Reading a Helical Binder Against a Phage VRR-NUC Protein, One Replacement at a Time

The site is easiest to recognise by one exposed leucine on a helix of the target, the VRR-NUC domain containing protein from an uncultured Caudovirales phage. Several binder side chains gather around it, with charged and aromatic target residues on either side. The binder is a minibinder of 71 residues.

Target sequence: MNVKTFKKTYKKSVPKPKNAPESEANQQEIVIKYLRLAYPHALYCASAGGMRTSYLQAIKMKRTGYVKGFPDLFIYEPNQDYHGLAIEMKKEKKGVASPEQKSWQEQLRNRGYASYICKGSEEAIKVIDEYFNS

Starting design: GYVSEDEFKAILKKGGLKESSKAFKALAKLYKKEKGQITRRETARLIFIIEMTGKVTLEYIAEQFEELKAQ

Here is the predicted structure of the unmutated complex.
């Protein structure tokens, strides 16, 4: 049985959901769905900074206050240790944080925020759970 | 806190599971097997696990729930 045949057989037992998403955006959708189900009253917002934009739109974003590398997801809920939780989403296995993203992580941590670079939705969900349930 | 059976089913529906689906039925069986001792977080994690793996048998789901309880 080859990999293709195995995946087809396996999918027959699960008629709707697909296997793990490939993109950062798809991984973030999974994290947001989880957050809404597990912590329905948590205040959060996603950043639009990772979305593909035109050159002119990118200039306008910068002029109106966007700073390169700002985290993909910010949870504005304090816990007993931190003022909030920032998550940068990366593709499973091959995601690498940019220098700007690493700088944001450091600066947030210095200011009392929890900040993580998460490779895939499972890692992000575990980080979120630990943050809310330390 | 443990969720009521009505709350549990509402979470499953909000998570996109139809009442007729194998996943919904297996999770409902788990809820009864565990005598309702399932939290909102655990319910959400089980939905995530099913979505990522595509595995919906009661045996597999119960196995994953035991791992969640150990966390």
């Amino acid at each position: 049985m080859n990999v293709k045949t195995f995946k087809k057989t396996y999918k027959k037992s699960v008629p709707k959901p697909k296997n793990a998403p490939e993109s950062e955006a798809n991984q973030q959708e999974i994290v947001i769905k989880y957050l809404r189900l597990a912590y329905p009253h948590a205040l959060y917002c996603a950043s639009a900074g990772g979305m593909r934009t035109s050159y002119l739109q990118a200039i306008k974003m910068k002029r109106t206050g966007y700073v390169k590398g700002f985290p993909d997801l910010f949870i504005y809920e304090p816990n007993q240790d931190y003022h909030g939780l920032a998550i940068e989403m990366k593709k499973e296995k091959k995601g690498v944080a940019s220098p700007e993203q690493k700088s944001w992580q450091e600066q947030l941590r210095n200011r009392g925020y929890a900040s993580y670079i998460c490779k895939g939705s499972e890692e992000a969900i575990k980080v979120i759970d630990e943050y809310f349930n330390s | 806190g443990y969720v009521s059976e009505d709350e549990f089913k509402a979470i499953l529906k909000k998570g996109g599971l139809k009442e007729s689906s194998k996943a919904f039925k297996a999770l409902a069986k788990l809820y009864k097997k565990e005598k309702g001792q399932i939290t909102r977080r655990e319910t959400a994690r089980l939905i995530f696990i099913i979505e990522m793996t595509g595995k919906v048998t009661l045996e597999y789901i119960a196995e994953q729930f035991e791992e969640l309880k150990a966390q």

That leucine is L37 of the target. Around it lie K33, Y34 and A38, with the loop residue P40 close by; I30, S121, E122, I125 and D129 complete the main surface. The binder's third helix does most of the work. In the starting design its R40 hydrogen-bonds to the backbone of L37, A44 and I47 rest against L37, R41 and R45 form salt bridges with D129, F48 sits among I30, S121, E122 and I125, and E51 pairs with K33. From the first helix, K14 lies against L37 and the backbone of G15 hydrogen-bonds to K33.

Everything here is computed, not measured: a structure prediction model's view of the interface, with no assay behind it, supplies both the poses and the verdicts. Each variant is compared with the incumbent, the best design so far.

Problem: I would be grateful to learn whether the F48Y variant is predicted to keep, gain or lose binding to the target.

Solution: It is likely to gain binding, and it becomes the incumbent. F48 lies on the third helix against I30, S121, E122 and I125 of the target. Y48 stays against I30, E122 and I125 and adds hydrogen bonds to S121 and to the backbone of E122. The likely reason is that tyrosine keeps the aromatic ring while its hydroxyl gives this partly polar pocket something to bond with.

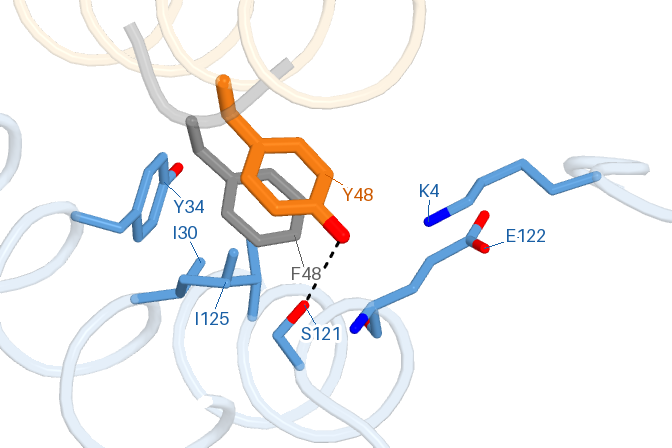
F48Y in close-up, with the old side chain gray, the new one orange and target residues I30, S121, E122 and I125 among those in blue. Here and below, any dashes link polar atoms that lie close in one sampled model; some don't hold up in repeat predictions, and the text doesn't count them.

Problem: Is M52W an upgrade?

Solution: No, it is predicted to be a severe downgrade, and the incumbent stays. M52, one turn along from Y48, rests on I30 of the target, and W52 does the same in a shifted pose. The contacts therefore don't account for the fall. Tryptophan's bulk is a possible cause, but only a guess.

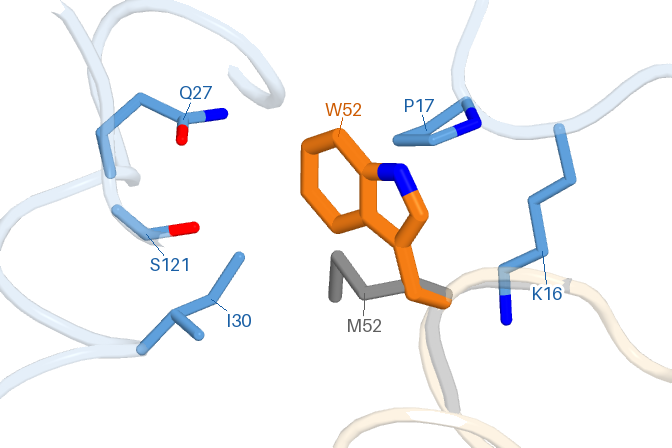
M52W in close-up, the old binder laid onto the new pose, with target residues I30, P17 and S121 among those shown.

Problem: Is the R41K/A44E variant expected to be a poorer binder of the target than the incumbent?

Solution: Yes, a much poorer binder by prediction, so neither replacement is kept. K41 keeps the salt bridge with D129 and gains hydrogen bonds to Y34 and Y39. E44 still touches L37 and A38 but gives up the Y34 contact that A44 had. Nearby, G15 loses its backbone hydrogen bond to K33, and R40 loses its bond to the backbone of L37. A charged glutamate probably sits badly against a greasy patch, though the pairing leaves the blame unassigned.

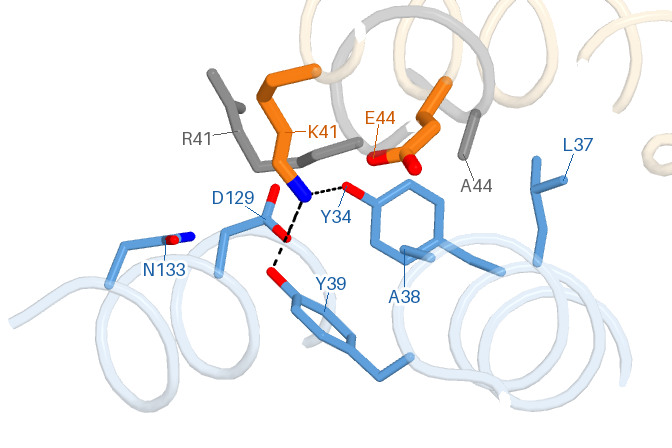
R41K/A44E in close-up, with target residues Y34, L37, A38, Y39 and D129 among those shown.

Problem: I would be grateful to learn whether the R40L variant is predicted to keep, gain or lose binding to the target.

Solution: It is likely to lose binding, and the incumbent is unchanged. R40 hydrogen-bonds to the backbone of L37 and lies along L37, A38 and P40. L40 keeps only A38 and P40. Leucine's side chain has no polar group, which probably explains the loss: greasy contact alone doesn't seem to replace the hydrogen bond.

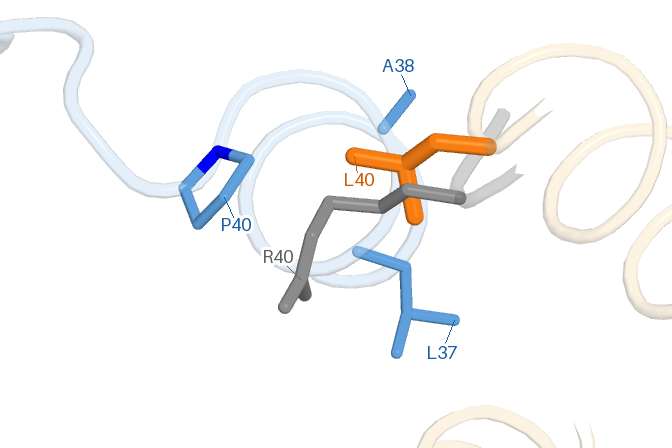
R40L in close-up, with target residues L37, A38 and P40.

Problem: Is R40Q/R41G an upgrade?

Solution: No, a steep downgrade is predicted, and the incumbent holds. Q40 keeps the hydrogen bond to the backbone of L37 but rests only on P40, no longer on L37 or A38. G41 merely grazes Y34 and A38, and the salt bridge between R41 and D129 is gone. K14 picks up a hydrogen bond to the backbone of R36, evidently too little to compensate. Glycine has no side chain to answer D129's charge, a plausible part of the damage, but the two replacements can't be separated here.

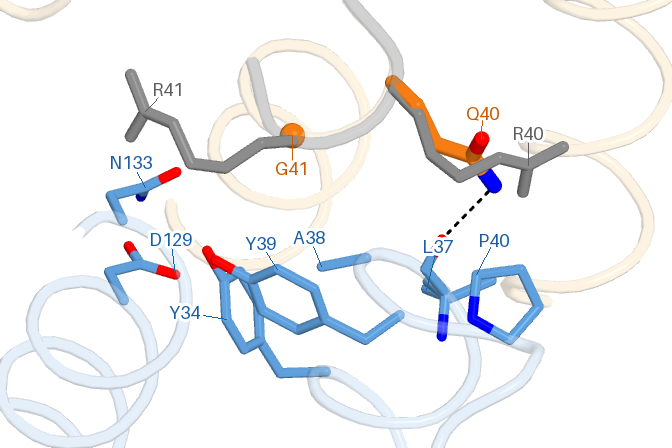
R40Q/R41G in close-up, with target residues Y34, L37, A38, P40 and D129 among those shown.

Problem: Is the R40K/T53K variant expected to be a poorer binder of the target than the incumbent?

Solution: Yes, a poorer binder by prediction, so the incumbent remains. K40 still lies on A38 and P40, but loses both the packing on L37 and the hydrogen bond to its backbone. Position 53, further down the same helix, makes no lasting contact with either residue. The result suggests that positive charge alone is not what R40 supplies, though T53K came along with it.

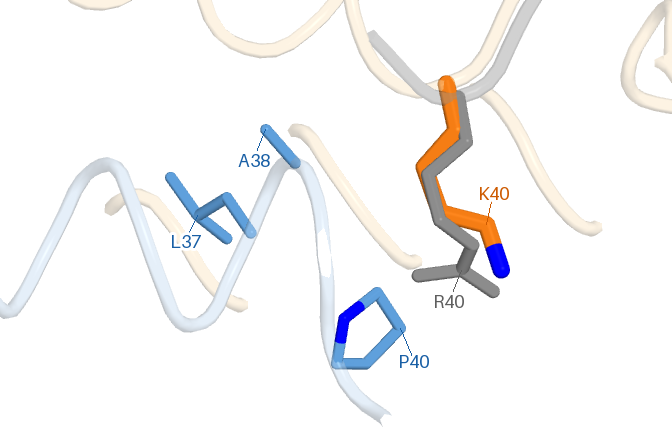
R40K in close-up, with target residues L37, A38 and P40.

Problem: I would be grateful to learn whether the K14R variant is predicted to keep, gain or lose binding to the target.

Solution: It is likely to keep it, with no gain to justify a change of incumbent. K14, on the first helix, rests against L37 of the target; R14 only brushes it. The positive charge is preserved, and the weakened contact appears to cost little.

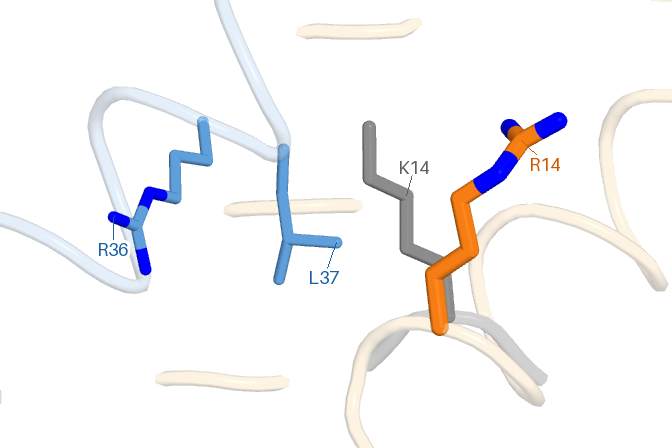
K14R in close-up, with target residues R36 and L37.

Problem: Is R40N an upgrade?

Solution: No, it is predicted to be a downgrade, and the incumbent stays in place. N40 retains the hydrogen bond to the backbone of L37 but none of the packing on L37, A38 and P40. Around it, I11 moves onto L37 while K14 leaves it. Asparagine is probably too short to cover this surface, which suggests that the hydrogen bond is not enough by itself.

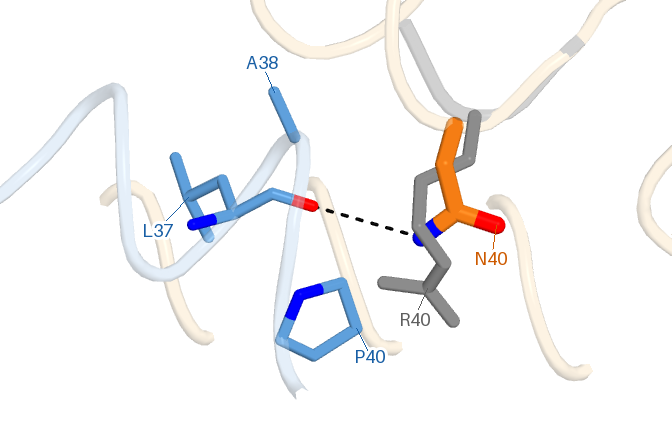
R40N in close-up, with target residues L37, A38 and P40.

Problem: Is the E51A/V56A variant expected to be a poorer binder of the target than the incumbent?

Solution: No, an equivalent binder by prediction, and the incumbent is retained. E51, near the end of the third helix, forms a salt bridge with K33 of the target, and A51 has no lasting contact at all. V56, in the loop beyond, touches nothing before or after. The salt bridge therefore seems to add little, unless V56A hides a cost.

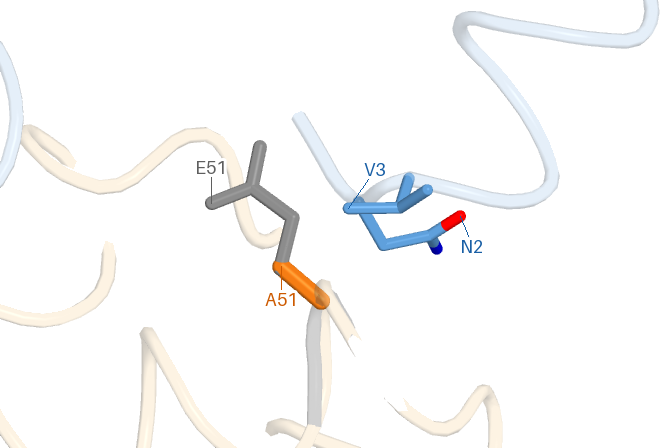
E51A in close-up, the old binder laid onto the new pose, with target residues N2 and V3.

Problem: I would be grateful to learn whether the K14H/R40Y variant is predicted to keep, gain or lose binding to the target.

Solution: It is likely to lose binding, and heavily, so neither replacement goes forward. H14 only skims L37, where K14 had rested on it. Y40 makes passing contact with L37, A38 and P40 and has no hydrogen bond to the backbone of L37. An aromatic ring seems a poor stand-in for arginine's long, charged chain, though H14 may share the blame.

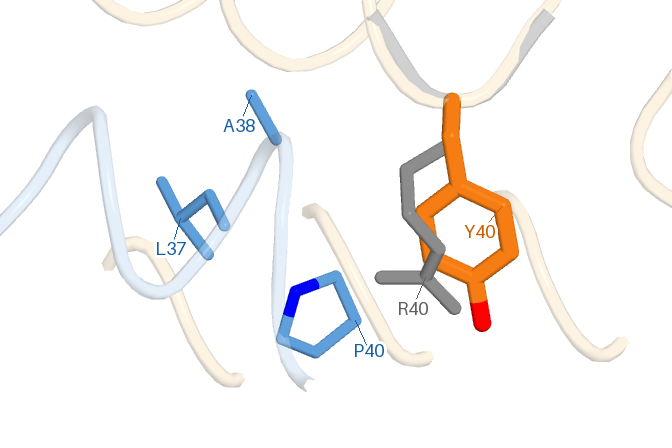
R40Y in close-up, with target residues L37, A38 and P40.

Problem: Is K14Y/Y48D an upgrade?

Solution: No, a drastic downgrade is predicted, and the incumbent is kept. The model no longer settles on a trustworthy way for the two proteins to meet, so there are no new contacts to read. What is at stake is clear from the incumbent: K14 on L37, and Y48 among I30, S121, E122 and I125. Aspartate brings no aromatic ring to that pocket, a likely factor, but K14Y was changed at the same time.

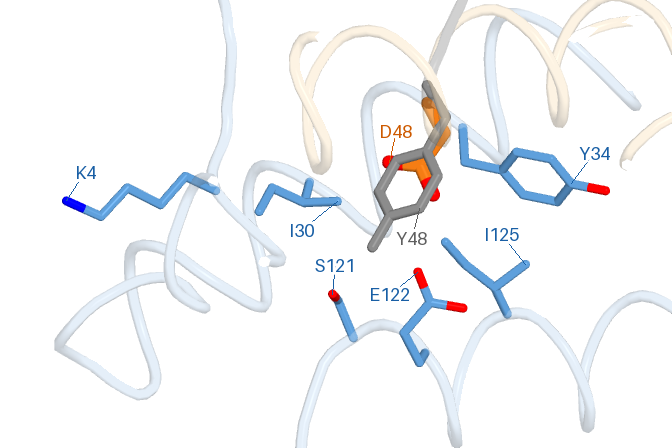
Y48D in close-up, with target residues I30, S121, E122 and I125 among those shown.

Problem: Is the K14I/I47M variant expected to be a poorer binder of the target than the incumbent?

Solution: Yes, a poorer binder by prediction, and the incumbent survives. K14 and I47 approach L37 from different helices, and I14 and M47 both still rest on it. The contacts don't explain the decline, and nothing shows which replacement is responsible.

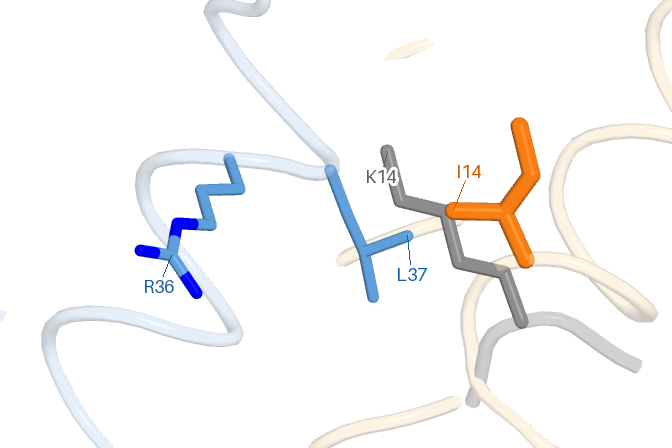
K14I in close-up, with target residues R36 and L37.

Problem: I would be grateful to learn whether the I50V/M52Q variant is predicted to keep, gain or lose binding to the target.

Solution: It is likely to keep it, so the incumbent doesn't change. Position 50 has no lasting contact with the target as isoleucine or as valine. M52 rests on I30, while Q52 only glances against I30 and S121. Methionine's greasy contact there seems dispensable.

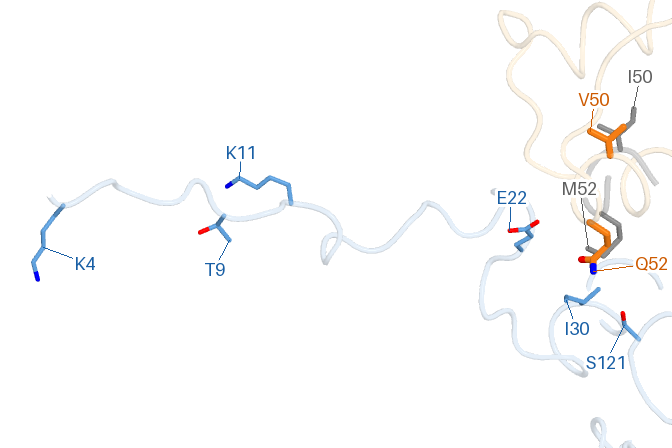
I50V/M52Q in close-up, with target residues I30 and S121 among those shown.

Problem: Is K9E an upgrade?

Solution: No, more of a sidegrade by prediction, and the incumbent continues. K9 sits on the first helix without lasting contact with the target, and so does E9. Reversing the charge probably matters little because no target residue is near enough to respond.

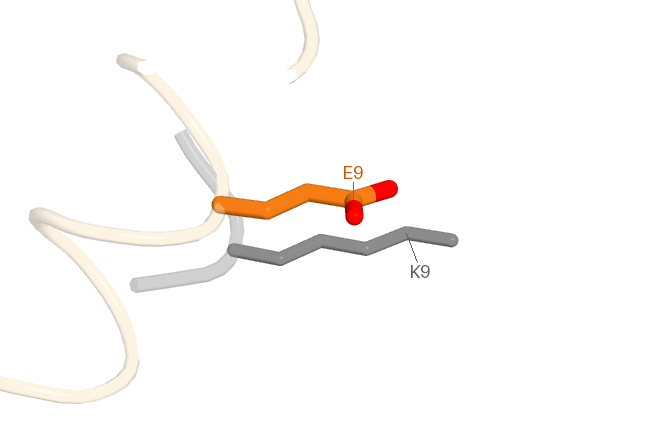
K9E in close-up, with no target residue close enough to be drawn.

Problem: Is the E51D/E66K variant expected to be a poorer binder of the target than the incumbent?

Solution: No, it is a better binder by prediction, and with both replacements it becomes the incumbent. D51 keeps the salt bridge with K33 that E51 made. Position 66, on the fourth helix, has no lasting contact before or after. The contacts leave the gain unexplained, and the two replacements can't be credited separately.

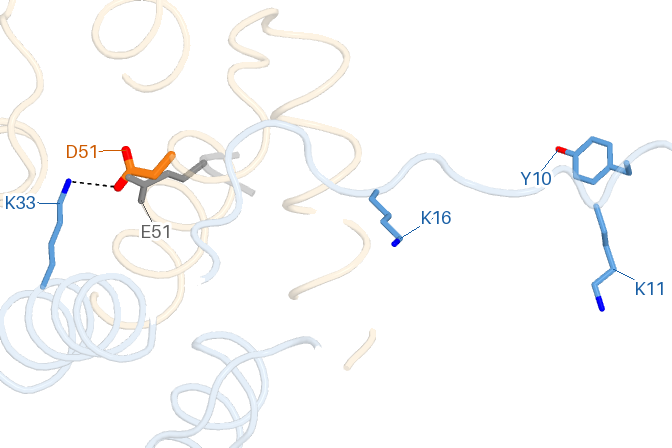
E51D in close-up, with target residues K33, Y10, K11 and K16.

Problem: I would be grateful to learn whether the G15T/T53Q variant is predicted to keep, gain or lose binding to the target.

Solution: It is likely to lose binding by a wide margin, and the incumbent stands. G15 gives a backbone hydrogen bond to K33; T15 instead lies against K33 and L37, and that bond disappears. K14 also comes off L37. Position 53 trades a faint touch on N19 for one on P17. Threonine's added bulk may keep the backbone from K33, though T53Q is not ruled out.

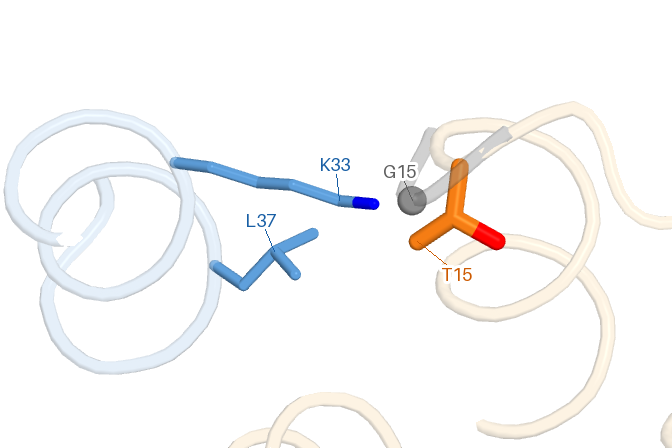
G15T in close-up, with target residues K33 and L37.

Problem: Is I47A an upgrade?

Solution: No, it is predicted to be a downgrade, and the incumbent persists. I47 rests firmly on L37 of the target, while A47 scarcely reaches it. The simplest inference is size: alanine offers this greasy residue much less to lie against.

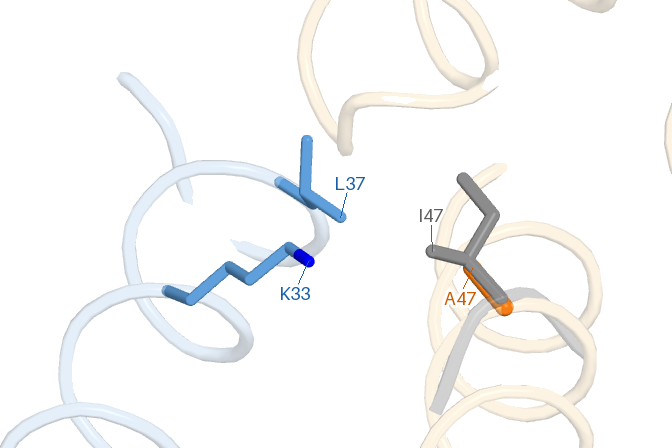
I47A in close-up, with target residues K33 and L37.

Problem: Is the R40G variant expected to be a poorer binder of the target than the incumbent?

Solution: Yes, a poorer binder by prediction, so R40 stays. G40 has no lasting contact, so the hydrogen bond to the backbone of L37 and the packing on A38 and P40 all go. M52 also comes away from P21. With no side chain, glycine presumably has nothing to offer here.

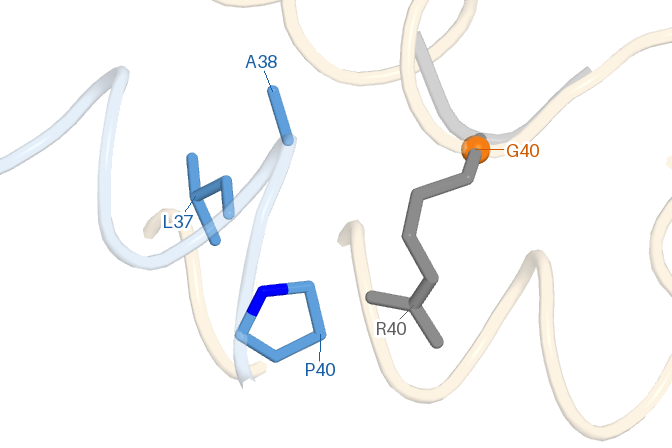
R40G in close-up, with target residues L37, A38 and P40.

The overall best is the last incumbent, which carries F48Y/E51D/E66K and is predicted to bind far better than the starting design.

Final design: GYVSEDEFKAILKKGGLKESSKAFKALAKLYKKEKGQITRRETARLIYIIDMTGKVTLEYIAEQFKELKAQ

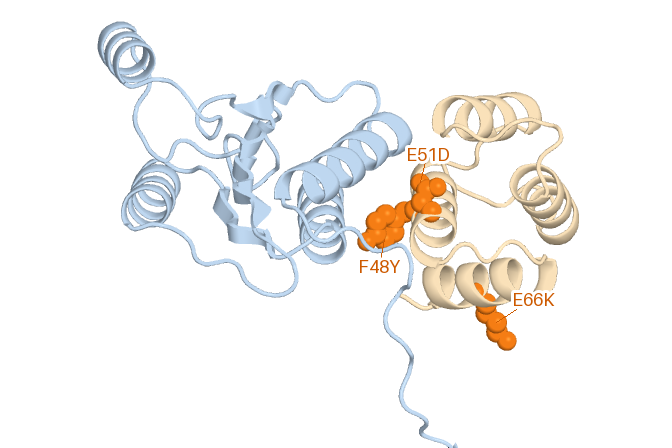
The whole final complex, with the target pale blue, the binder pale orange and the side chains that differ from the start as orange spheres.

What does this target want from a binder? The predictions favor a third helix centred on L37, with arginine at position 40. Leucine, asparagine and glycine each do worse there alone, and glutamine, lysine and tyrosine do worse in company. Only arginine combines the hydrogen bond to the backbone of L37 with packing on A38 and P40. Position 47 favors a bulky greasy side chain: alanine is too small, and methionine is unproven because it was tried only alongside K14I.

Position 48 favors an aromatic ring with a hydroxyl, which suits I30 and I125 as well as S121 and E122. An acid there looks risky, though it was tested only with K14Y. Position 41 faces D129, so a positive charge makes sense; arginine is the safe choice, since lysine and glycine both appeared in much weaker pairs. Small A44 and G15 are also best left alone, again on evidence from paired replacements. R45, which also pairs with D129, was never varied.

Other positions are more forgiving. K14 tolerates arginine, K9 tolerates glutamate, and M52 appears to accept glutamine but not tryptophan. An acid at position 51 can pair with K33, yet losing that pair cost little, so the benefit seen with E51D/E66K remains unexplained. The predictions favor protecting the contacts around L37, D129 and the S121/E122 pocket first, and avoiding bulk or misplaced charge where the helices lie close to the target.